# Reading a Helical Binder Against Ribosomal Protein L29

The target is the 50S ribosomal protein L29 from Candidatus Sysuiplasma superficiale.

Target sequence: MLGSSDDRIERKIKRLNAIRAEYESDLADLKKRLKEDRISRERYERLSALTQIKIDRLVSKVKELRQKKERMG

Starting binder sequence: SEEEEIYDELEAMMEALMELLRARRRLAAAPGDAAAAELAERLDELIDRIEEIMDRALDRYEEEEADADDDDEEEEDSDDDSSHSHSS

This is the structural model for those sequences.
């Protein structure tokens, strides 16, 4: 039976990790576009840094949710 | 209840964000298709807005969980970050 607060937190964590994986794929695409000369190095560095910031925020939010789940338990 | 409403909103935003990121990446990966690349850039703006909405929904979700525990989140650590003002 699903629907408890712990299950909802677990689903949130799983979703956030899935979104992080999409950002990681975006970093790989940016590298590929740089290698293919489709973006400048300056644009690559800027977009890459912005994407990394988004990844770091998701990692932080996952840590917060895990801590809350443990304190609820 | 508020927790159920926040949960539904957050779930919907996460699903939307994930789909938009996948679509943007597919469009950006289509070499030689300028229309696809342009659309991918327009999706960046939408993605940014949805990310902001998701952040608010996550903050509201943590507040609802905190009502049950009323524990300090990481906000006090964020206050220490005031040494690097973000306002100009």
């Amino acid at each position: 039976m699903l629907g408890s607060s712990d299950d909802r937190i677990e689903r949130k964590i799983k979703r956030l990790n899935a979104i992080r994986a999409e950002y990681e794929s975006d970093l790989a695409d940016l590298k590929k576009r740089l290698k293919e000369d489709r973006i400048s190095r300056e644009r690559y560095e800027r977009l890459s840094a912005l994407t990394q910031i988004k990844i770091d925020r998701l990692v932080s939010k996952v840590k917060e949710l895990r801590q809350k789940k443990e304190r609820m338990g | 209840s508020e927790e159920e409403e926040i949960y539904d909103e957050l779930e919907a935003m996460m699903e939307a964000l994930m789909e938009l990121l996948r679509a943007r990446r597919r469009l950006a990966a289509a070499p030689g298709d300028a229309a696809a690349a342009e659309l991918a850039e327009r999706l960046d703006e939408l993605i940014d807005r949805i990310e902001e909405i998701m952040d608010r929904a996550l903050d509201r979700y943590e507040e609802e969980e905190a009502d049950a525990d009323d524990d300090d989140e990481e906000e006090e650590d964020s206050d220490d970050d005031s040494s690097h003002s973000h306002s100009s």

The structures and binding effects described here, however plausible, are computed predictions, not measurements.

## The middle of helix 1 and its partner helix

The first trial gives the starting binder two mutations: E15K in helix 1 and H84L in the loop near the chain's end. Are they, taken together, beneficial, detrimental or neutral? Neutral, by prediction, so the parent sequence stays as it was. Neither original residue has a steady contact with the target. K15 ends up near target R15, a like charge, while H84L still touches nothing. Elsewhere, binder L58 loses its packing against target K61. These are small changes, which may be why the predicted binding hardly moves.

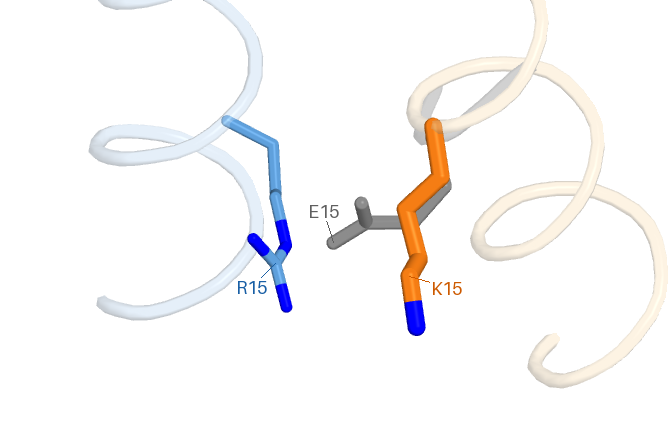
Binder mutation E15K near target R15, with the old side chain in gray, the new one in orange and the target residue in blue. Only one of the repeated predictions is pictured each time, with dashes for its possible hydrogen bonds; the discussion ignores those that don't recur across predictions.

The second trial combines L17F in helix 1 with D59P in helix 2. In which direction does the pair push predicted binding? Downward, and the parent sequence is kept. F17 still rests against target I19, as L17 did, so the larger aromatic ring finds no new partner. D59 had a salt bridge with target K61, and P59 has none. Binder D55 picks up a salt bridge with K61, but M14 loses its contact with target L16. Proline tends to disturb a helix, which may contribute, though the two mutations cannot be separated.

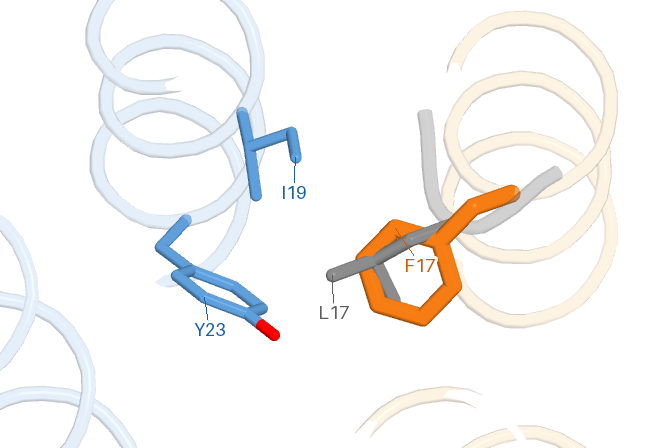
Binder mutation L17F beside target residues I19 and Y23.

In the third trial, R22G in helix 1 joins E65K in helix 2. Could they cost the binder some of its grip on the target? Yes, the predicted grip loosens greatly, and neither mutation is carried forward. In the parent sequence, R22 packs against target E22 and forms a salt bridge with it, while E65 packs against target K68. The mutant cannot be placed reliably, so its own contacts are unknown. Glycine has no side chain with which to replace the R22 salt bridge, a likely part of the loss.

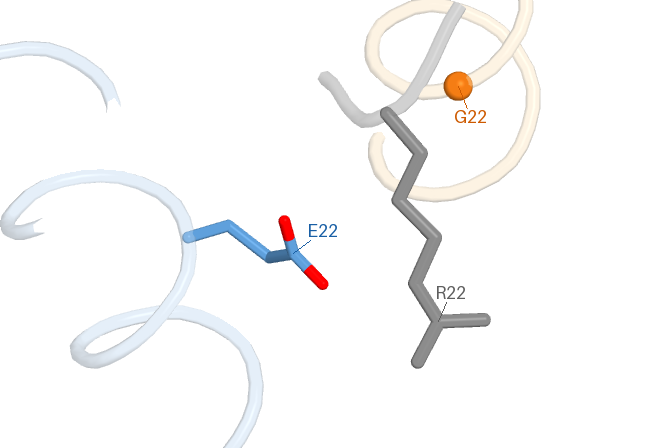
Binder mutation R22G laid onto the earlier design's pose, with target E22 drawn.

## Across the groove and up to target E22

The next trial makes three mutations: E15K in helix 1, and L58Q and D67E in helix 2. Good or bad for predicted binding? Bad, so the parent sequence is unchanged. L58 packs against target K61; Q58 rests against target K12 instead. Positions 15 and 67 have no steady contact before or after. The whole pose shifts, however: binder R22 no longer packs against target E22, and R25 loses its packing on target S25. D55 gains a salt bridge with K61. With so much moving at once, the contacts do not single out a culprit.

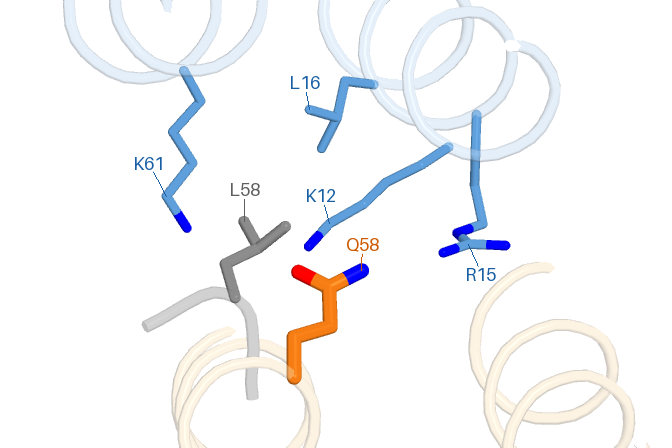
Binder mutation L58Q with target residues K12, R15, L16 and K61.

Now R25K in helix 1 is paired with D71F in helix 2. In the computational model, do they tighten or loosen the complex with the target? They loosen it, and the parent sequence remains in place. R25 is a busy residue: its side chain hydrogen-bonds to the backbone of target E22, forms salt bridges with E22 and D26, and packs against S25 and D29. K25 keeps only a hydrogen bond to S25. Position 71 has no steady contact either way. Lysine carries the same charge but has a single amine where arginine has a broad, multi-pronged group, so it probably cannot serve as many partners.

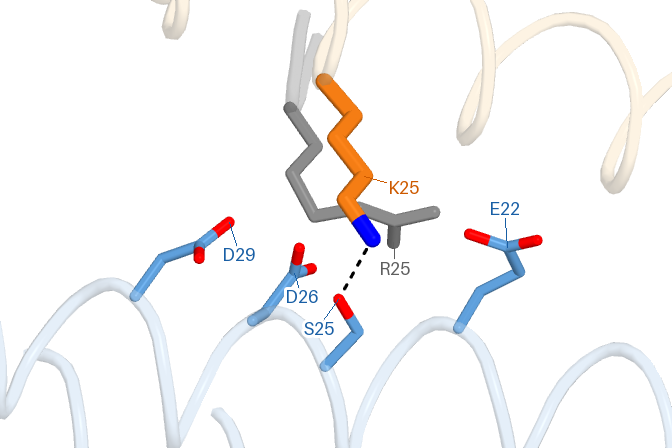
Binder mutation R25K with target residues E22, S25, D26 and D29.

The sixth trial brings together M14E in helix 1, A34P in helix 2 and H84L in the tail loop. Predict the consequence for target engagement. Probably weaker engagement, so all three are set aside. M14 packs against target R15, L16 and I19. E14 packs against K12, R15 and I19 and adds a salt bridge with K12, which looks attractive on its own. Positions 34 and 84 touch nothing steadily, yet binder D59 loses its salt bridge with target K61, and Y61 its packing on L65. Proline at 34 may disturb helix 2, but this trial cannot prove it.

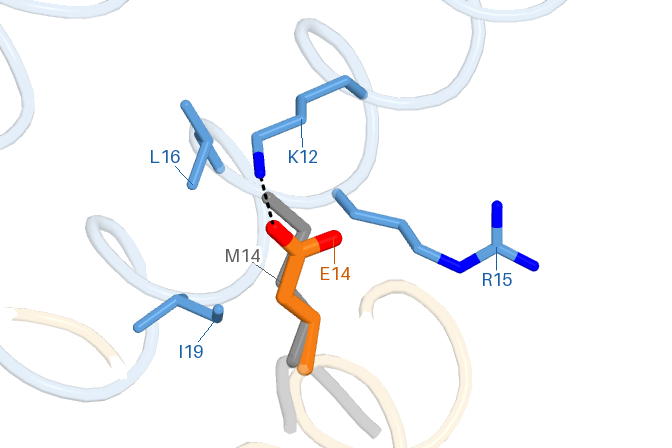
Binder mutation M14E with target residues K12, R15, L16 and I19.

## Target Y23 and K54, and the acidic patch

Here the parent sequence receives R24K in helix 1, with E51V and D71G in helix 2. Beneficial, detrimental or neutral? Strongly detrimental, by prediction, and the parent sequence holds. E51 hydrogen-bonds to target Y23 and both packs against and forms a salt bridge with target K54. R24 sits near target R33, a like charge, and D71 has no steady contact. No dependable pose exists for the mutant. Valine is uncharged and cannot form the salt bridge with K54, which is a plausible part of the drop.

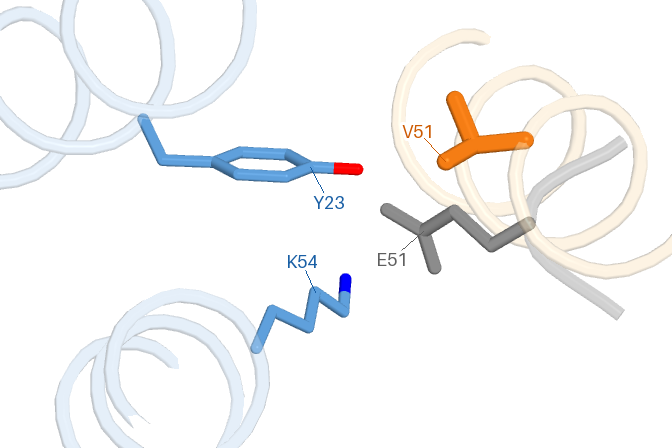
Binder mutation E51V with target residues Y23 and K54.

The following trial changes M14Y and R25H in helix 1 and D48E in helix 2. In which direction does predicted binding go? Downward, by a wide margin, so nothing is carried forward. M14 sits against target R15, L16 and I19; R25 holds target E22 and D26 and packs on S25 and D29; D48 has a salt bridge with target K54. The model gives no trustworthy placement afterward. Histidine is often uncharged near neutral pH, so weaker pairing with the acidic residues is one possible cause, but tyrosine at 14 is equally under suspicion.

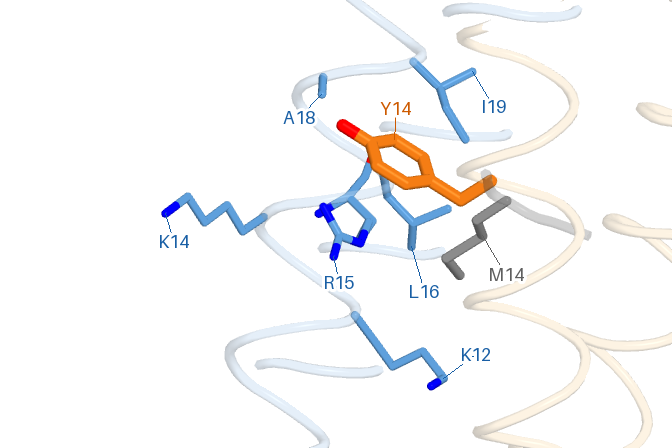
Binder mutation M14Y laid onto the earlier design's pose, with target residues K12, K14, R15, L16, A18 and I19.

Next come R25E in helix 1 and D69S in helix 2. Could they cost the binder some of its grip? Yes, much of it, according to the prediction, and the parent sequence stays. D69 has no steady target contact, whereas R25 engages E22, S25, D26 and D29 of the target. The mutant's pose is too uncertain to read. Still, glutamate would bring a negative charge to a patch that includes three acidic residues, and repulsion is the likely problem.

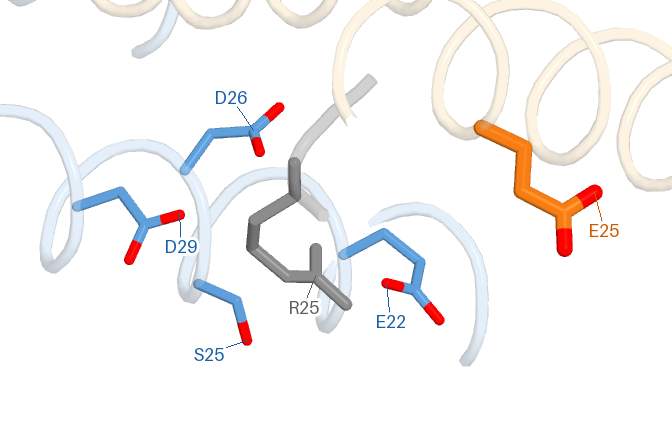
Binder mutation R25E laid onto the earlier design's pose, with target residues E22, S25, D26 and D29.

## The opening turns of helix 1

The tenth trial joins E4D and M18L in helix 1 with L58Q in helix 2. Good or bad for predicted binding? Good, by a large margin, and the mutant becomes the new parent sequence. E4 makes only a faint contact with target R8, while D4 forms a salt bridge with it. L18 keeps the packing of M18 on target A18 and I19 but not on E22. Q58 still packs against target K61 and adds a hydrogen bond to K12. Binder E65 gains a salt bridge with target K68, though D59 and Y61 lose their contacts with K61 and L65. The new polar contacts may help, but credit belongs to the set, especially since L58Q also appeared in a losing combination.

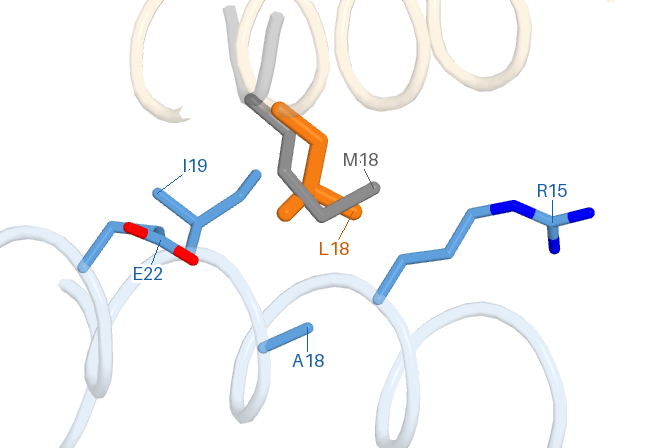
Binder mutation M18L with target residues R15, A18, I19 and E22.

To this new parent sequence, the next trial adds E11Y and A28Y, both in helix 1. Do they tighten or loosen the modelled complex? They loosen it severely, so the parent sequence is retained. E11 forms salt bridges with target R11 and R15 and packs against R15; A28 has only a fleeting contact with target R33. The mutant has no reliable pose. Tyrosine lacks glutamate's negative charge, so losing the pairing with two arginines probably matters, although the bulk added at 28 may matter too.

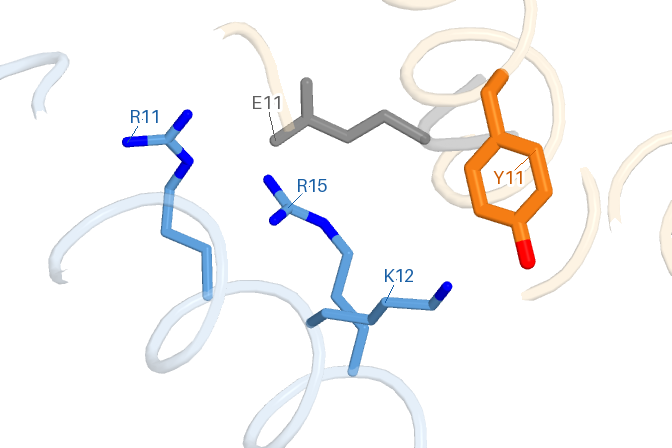
Binder mutation E11Y laid onto the earlier design's pose, with target residues R11, K12 and R15.

Y7N and R25K, both in helix 1, make up the next trial. Predict the consequence for target engagement. Probably weaker engagement, and the parent sequence is not replaced. The side chain of Y7 hydrogen-bonds to the backbone of target R8 and packs against that residue; N7 still packs there but hydrogen-bonds to K12 instead. As before, K25 is left with a hydrogen bond to target S25, giving up the salt bridges with E22, D26 and D29. Binder E41 and D48 gain salt bridges with target R43 and K54, apparently not enough to compensate.

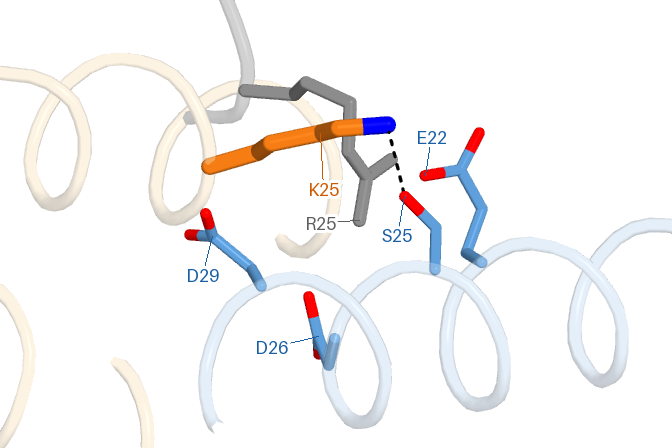
Binder mutation R25K, in the later parent sequence, with target residues E22, S25, D26 and D29.

## Where both helices meet the target

L21N in helix 1 is now tried with E62K in helix 2. Beneficial, detrimental or neutral? Highly detrimental in the prediction, so both are dropped. L21 packs against target E22 and Y23. E62 has a salt bridge with target K61, though it also lies near the like-charged E64. The mutant cannot be positioned with confidence. Swapping E62 for lysine would set positive charge against K61, a probable source of trouble, while the smaller, polar N21 may also pack less well.

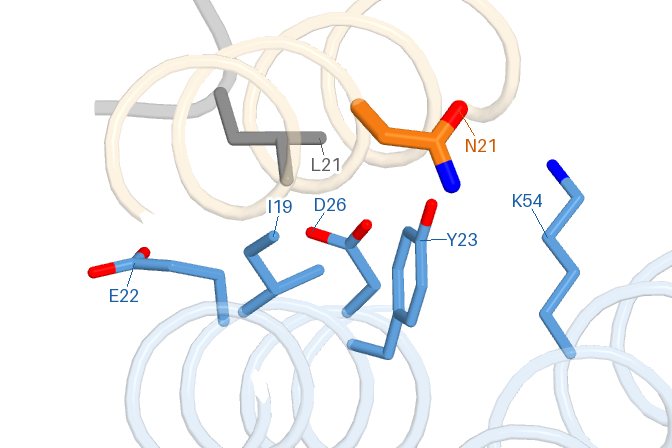
Binder mutation L21N laid onto the earlier design's pose, with target residues I19, E22, Y23, D26 and K54.

The next trial takes R25Q in helix 1 with E51D and E62L in helix 2. In which direction do they push predicted binding? Steeply downward, and the parent sequence survives. Q25 merely grazes target E22, S25 and D26. D51 still packs on target K54 but trades its salt bridge there for one with R57, and loses the hydrogen bond to Y23. L62 gives up the salt bridge with K61 and packs on E64. Binder D55 and D59 gain salt bridges with K61, while E11 and Q58 lose contacts with R11 and K12. Glutamine's lack of charge fits the lost pairing at 25.

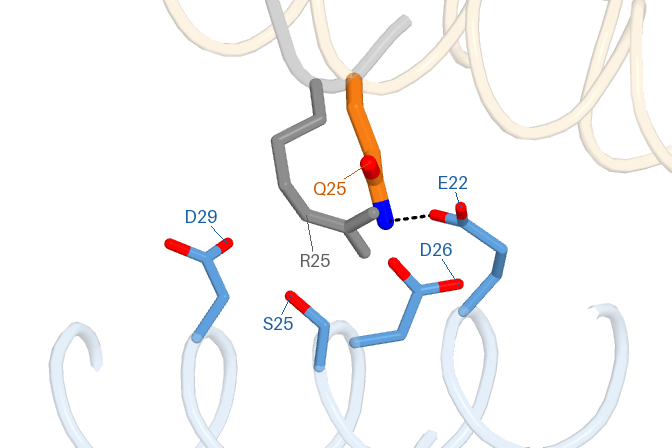
Binder mutation R25Q with target residues E22, S25, D26 and D29.

R22V and R25H are neighbors on helix 1. Could they cost the binder some of its grip? Yes, a great deal in the model, so the parent sequence continues. V22 has only a slight contact with target E22, where R22 had packing and a salt bridge. H25 does better than one might expect: it keeps the hydrogen bond to the backbone of E22, adds hydrogen bonds to E22 and D26, and packs on both. Yet the salt bridges with E22, D26 and D29 are gone, and that loss of charge pairing probably outweighs the rest.

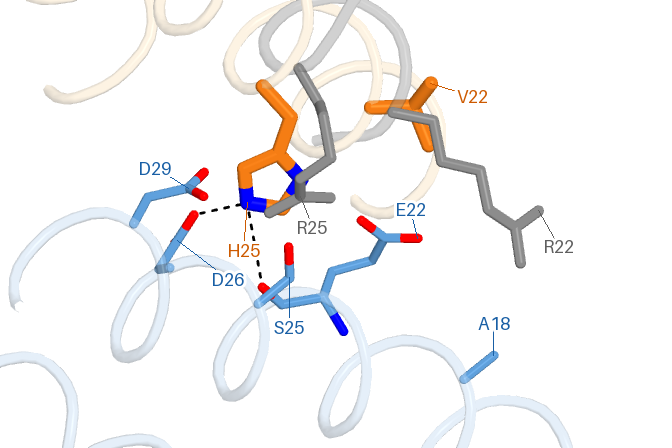
Binder mutations R22V and R25H with target residues A18, E22, S25, D26 and D29.

M14E returns, this time with E74A in a loop. Good or bad for predicted binding? Good, and the pair is carried forward as the new parent sequence. M14 packs on target K12, R15, L16 and I19. E14 forms salt bridges with K12 and R15 and still packs on R15 and L16. Position 74 has no steady contact, while binder E11 and E15 lose salt bridges with target R11 and R15. Negative charge suits this basic stretch, a reasonable explanation for the gain. The earlier M14E trial fared worse, but in another parent sequence and alongside A34P and H84L.

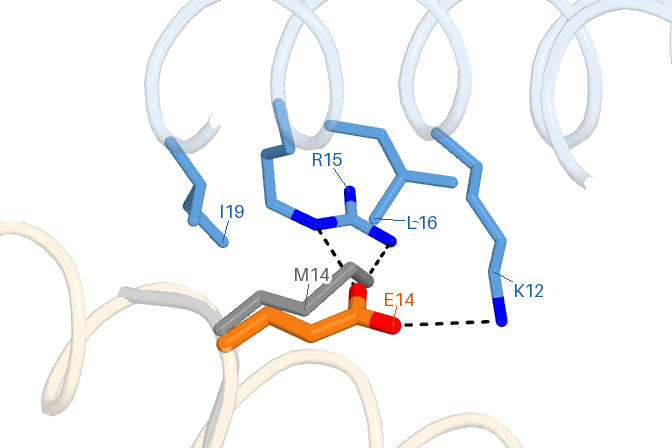
Binder mutation M14E, in the later parent sequence, with target residues K12, R15, L16 and I19.

Against that parent sequence comes L18I with L21Y in helix 1 and E51P in helix 2. Do they tighten or loosen the modelled complex? They loosen it, so the parent sequence stands. I18 packs on target R15, A18 and I19, but no longer on E22. Y21 keeps L21's contacts with E22 and Y23 and adds packing and a hydrogen bond to D26. P51 retains only packing on K54, losing the salt bridge there and the hydrogen bond to Y23. Binder R22 also lets go of target E22. Proline's inability to replace glutamate's charge is a likely factor.

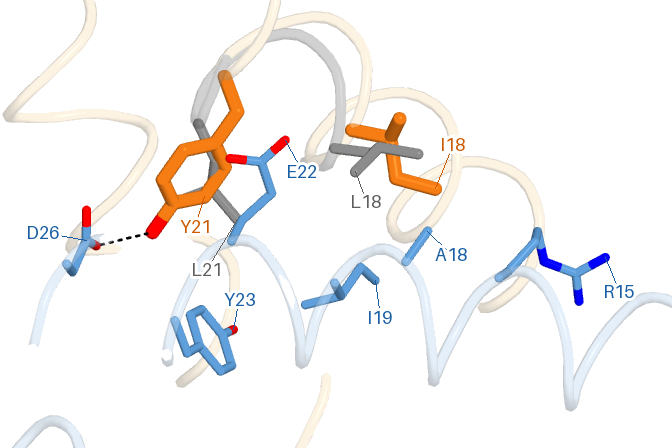
Binder mutations L18I and L21Y with target residues R15, A18, I19, E22, Y23 and D26.

That was the last trial. The overall best is the parent sequence created by M14E and E74A, which also carries E4D, M18L and L58Q. It is predicted to bind far better than the starting design.

Final binder sequence: SEEDEIYDELEAMEEALLELLRARRRLAAAPGDAAAAELAERLDELIDRIEEIMDRAQDRYEEEEADADDDDEAEEDSDDDSSHSHSS

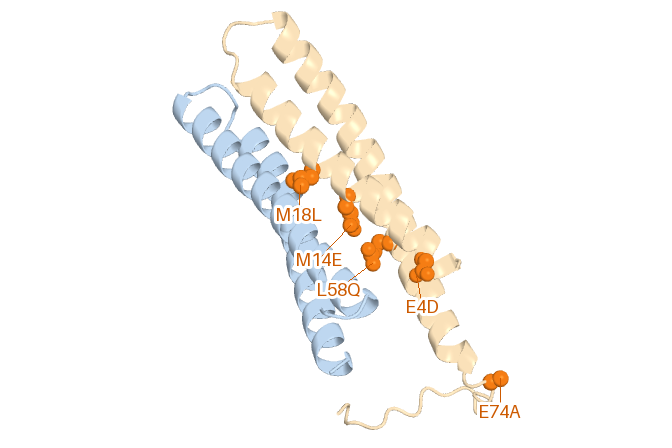
The whole final complex, with the target in pale blue, the binder in pale orange and the side chains that differ from the start as orange spheres.

## What this target wants from a binder

The predictions favor matching charge along the target's helices. Near the start of binder helix 1, acidic side chains suit target R8, K12 and R15: D4, E11 and E14 all form salt bridges there in the final design. Y7 adds a hydrogen bond to the backbone of R8. The case for E14 is tempered by its mixed record.

Farther along, the charge flips. Arginine is the best-supported choice at binder 25, facing target E22, D26 and D29: lysine, histidine, glutamine and glutamate all appeared in losing combinations. R22 also looks worth keeping, since glycine and valine both came with large predicted losses. Between these charged positions, L17, L18 and L21 supply greasy packing around A18, I19, E22 and Y23.

On helix 2, the predictions favor glutamate at 51, which reaches both Y23 and K54; valine, aspartate and proline there all accompanied losses. Acidic E62 and E65 suit K61 and K68, while Q58 can bridge K12 and K61, though its record is mixed.

What to avoid, then, is like charge against these patches, uncharged replacements for the key salt-bridging residues, and proline within the helices. Nearly every trial combined mutations, so these are well-grounded leanings, not isolated effects.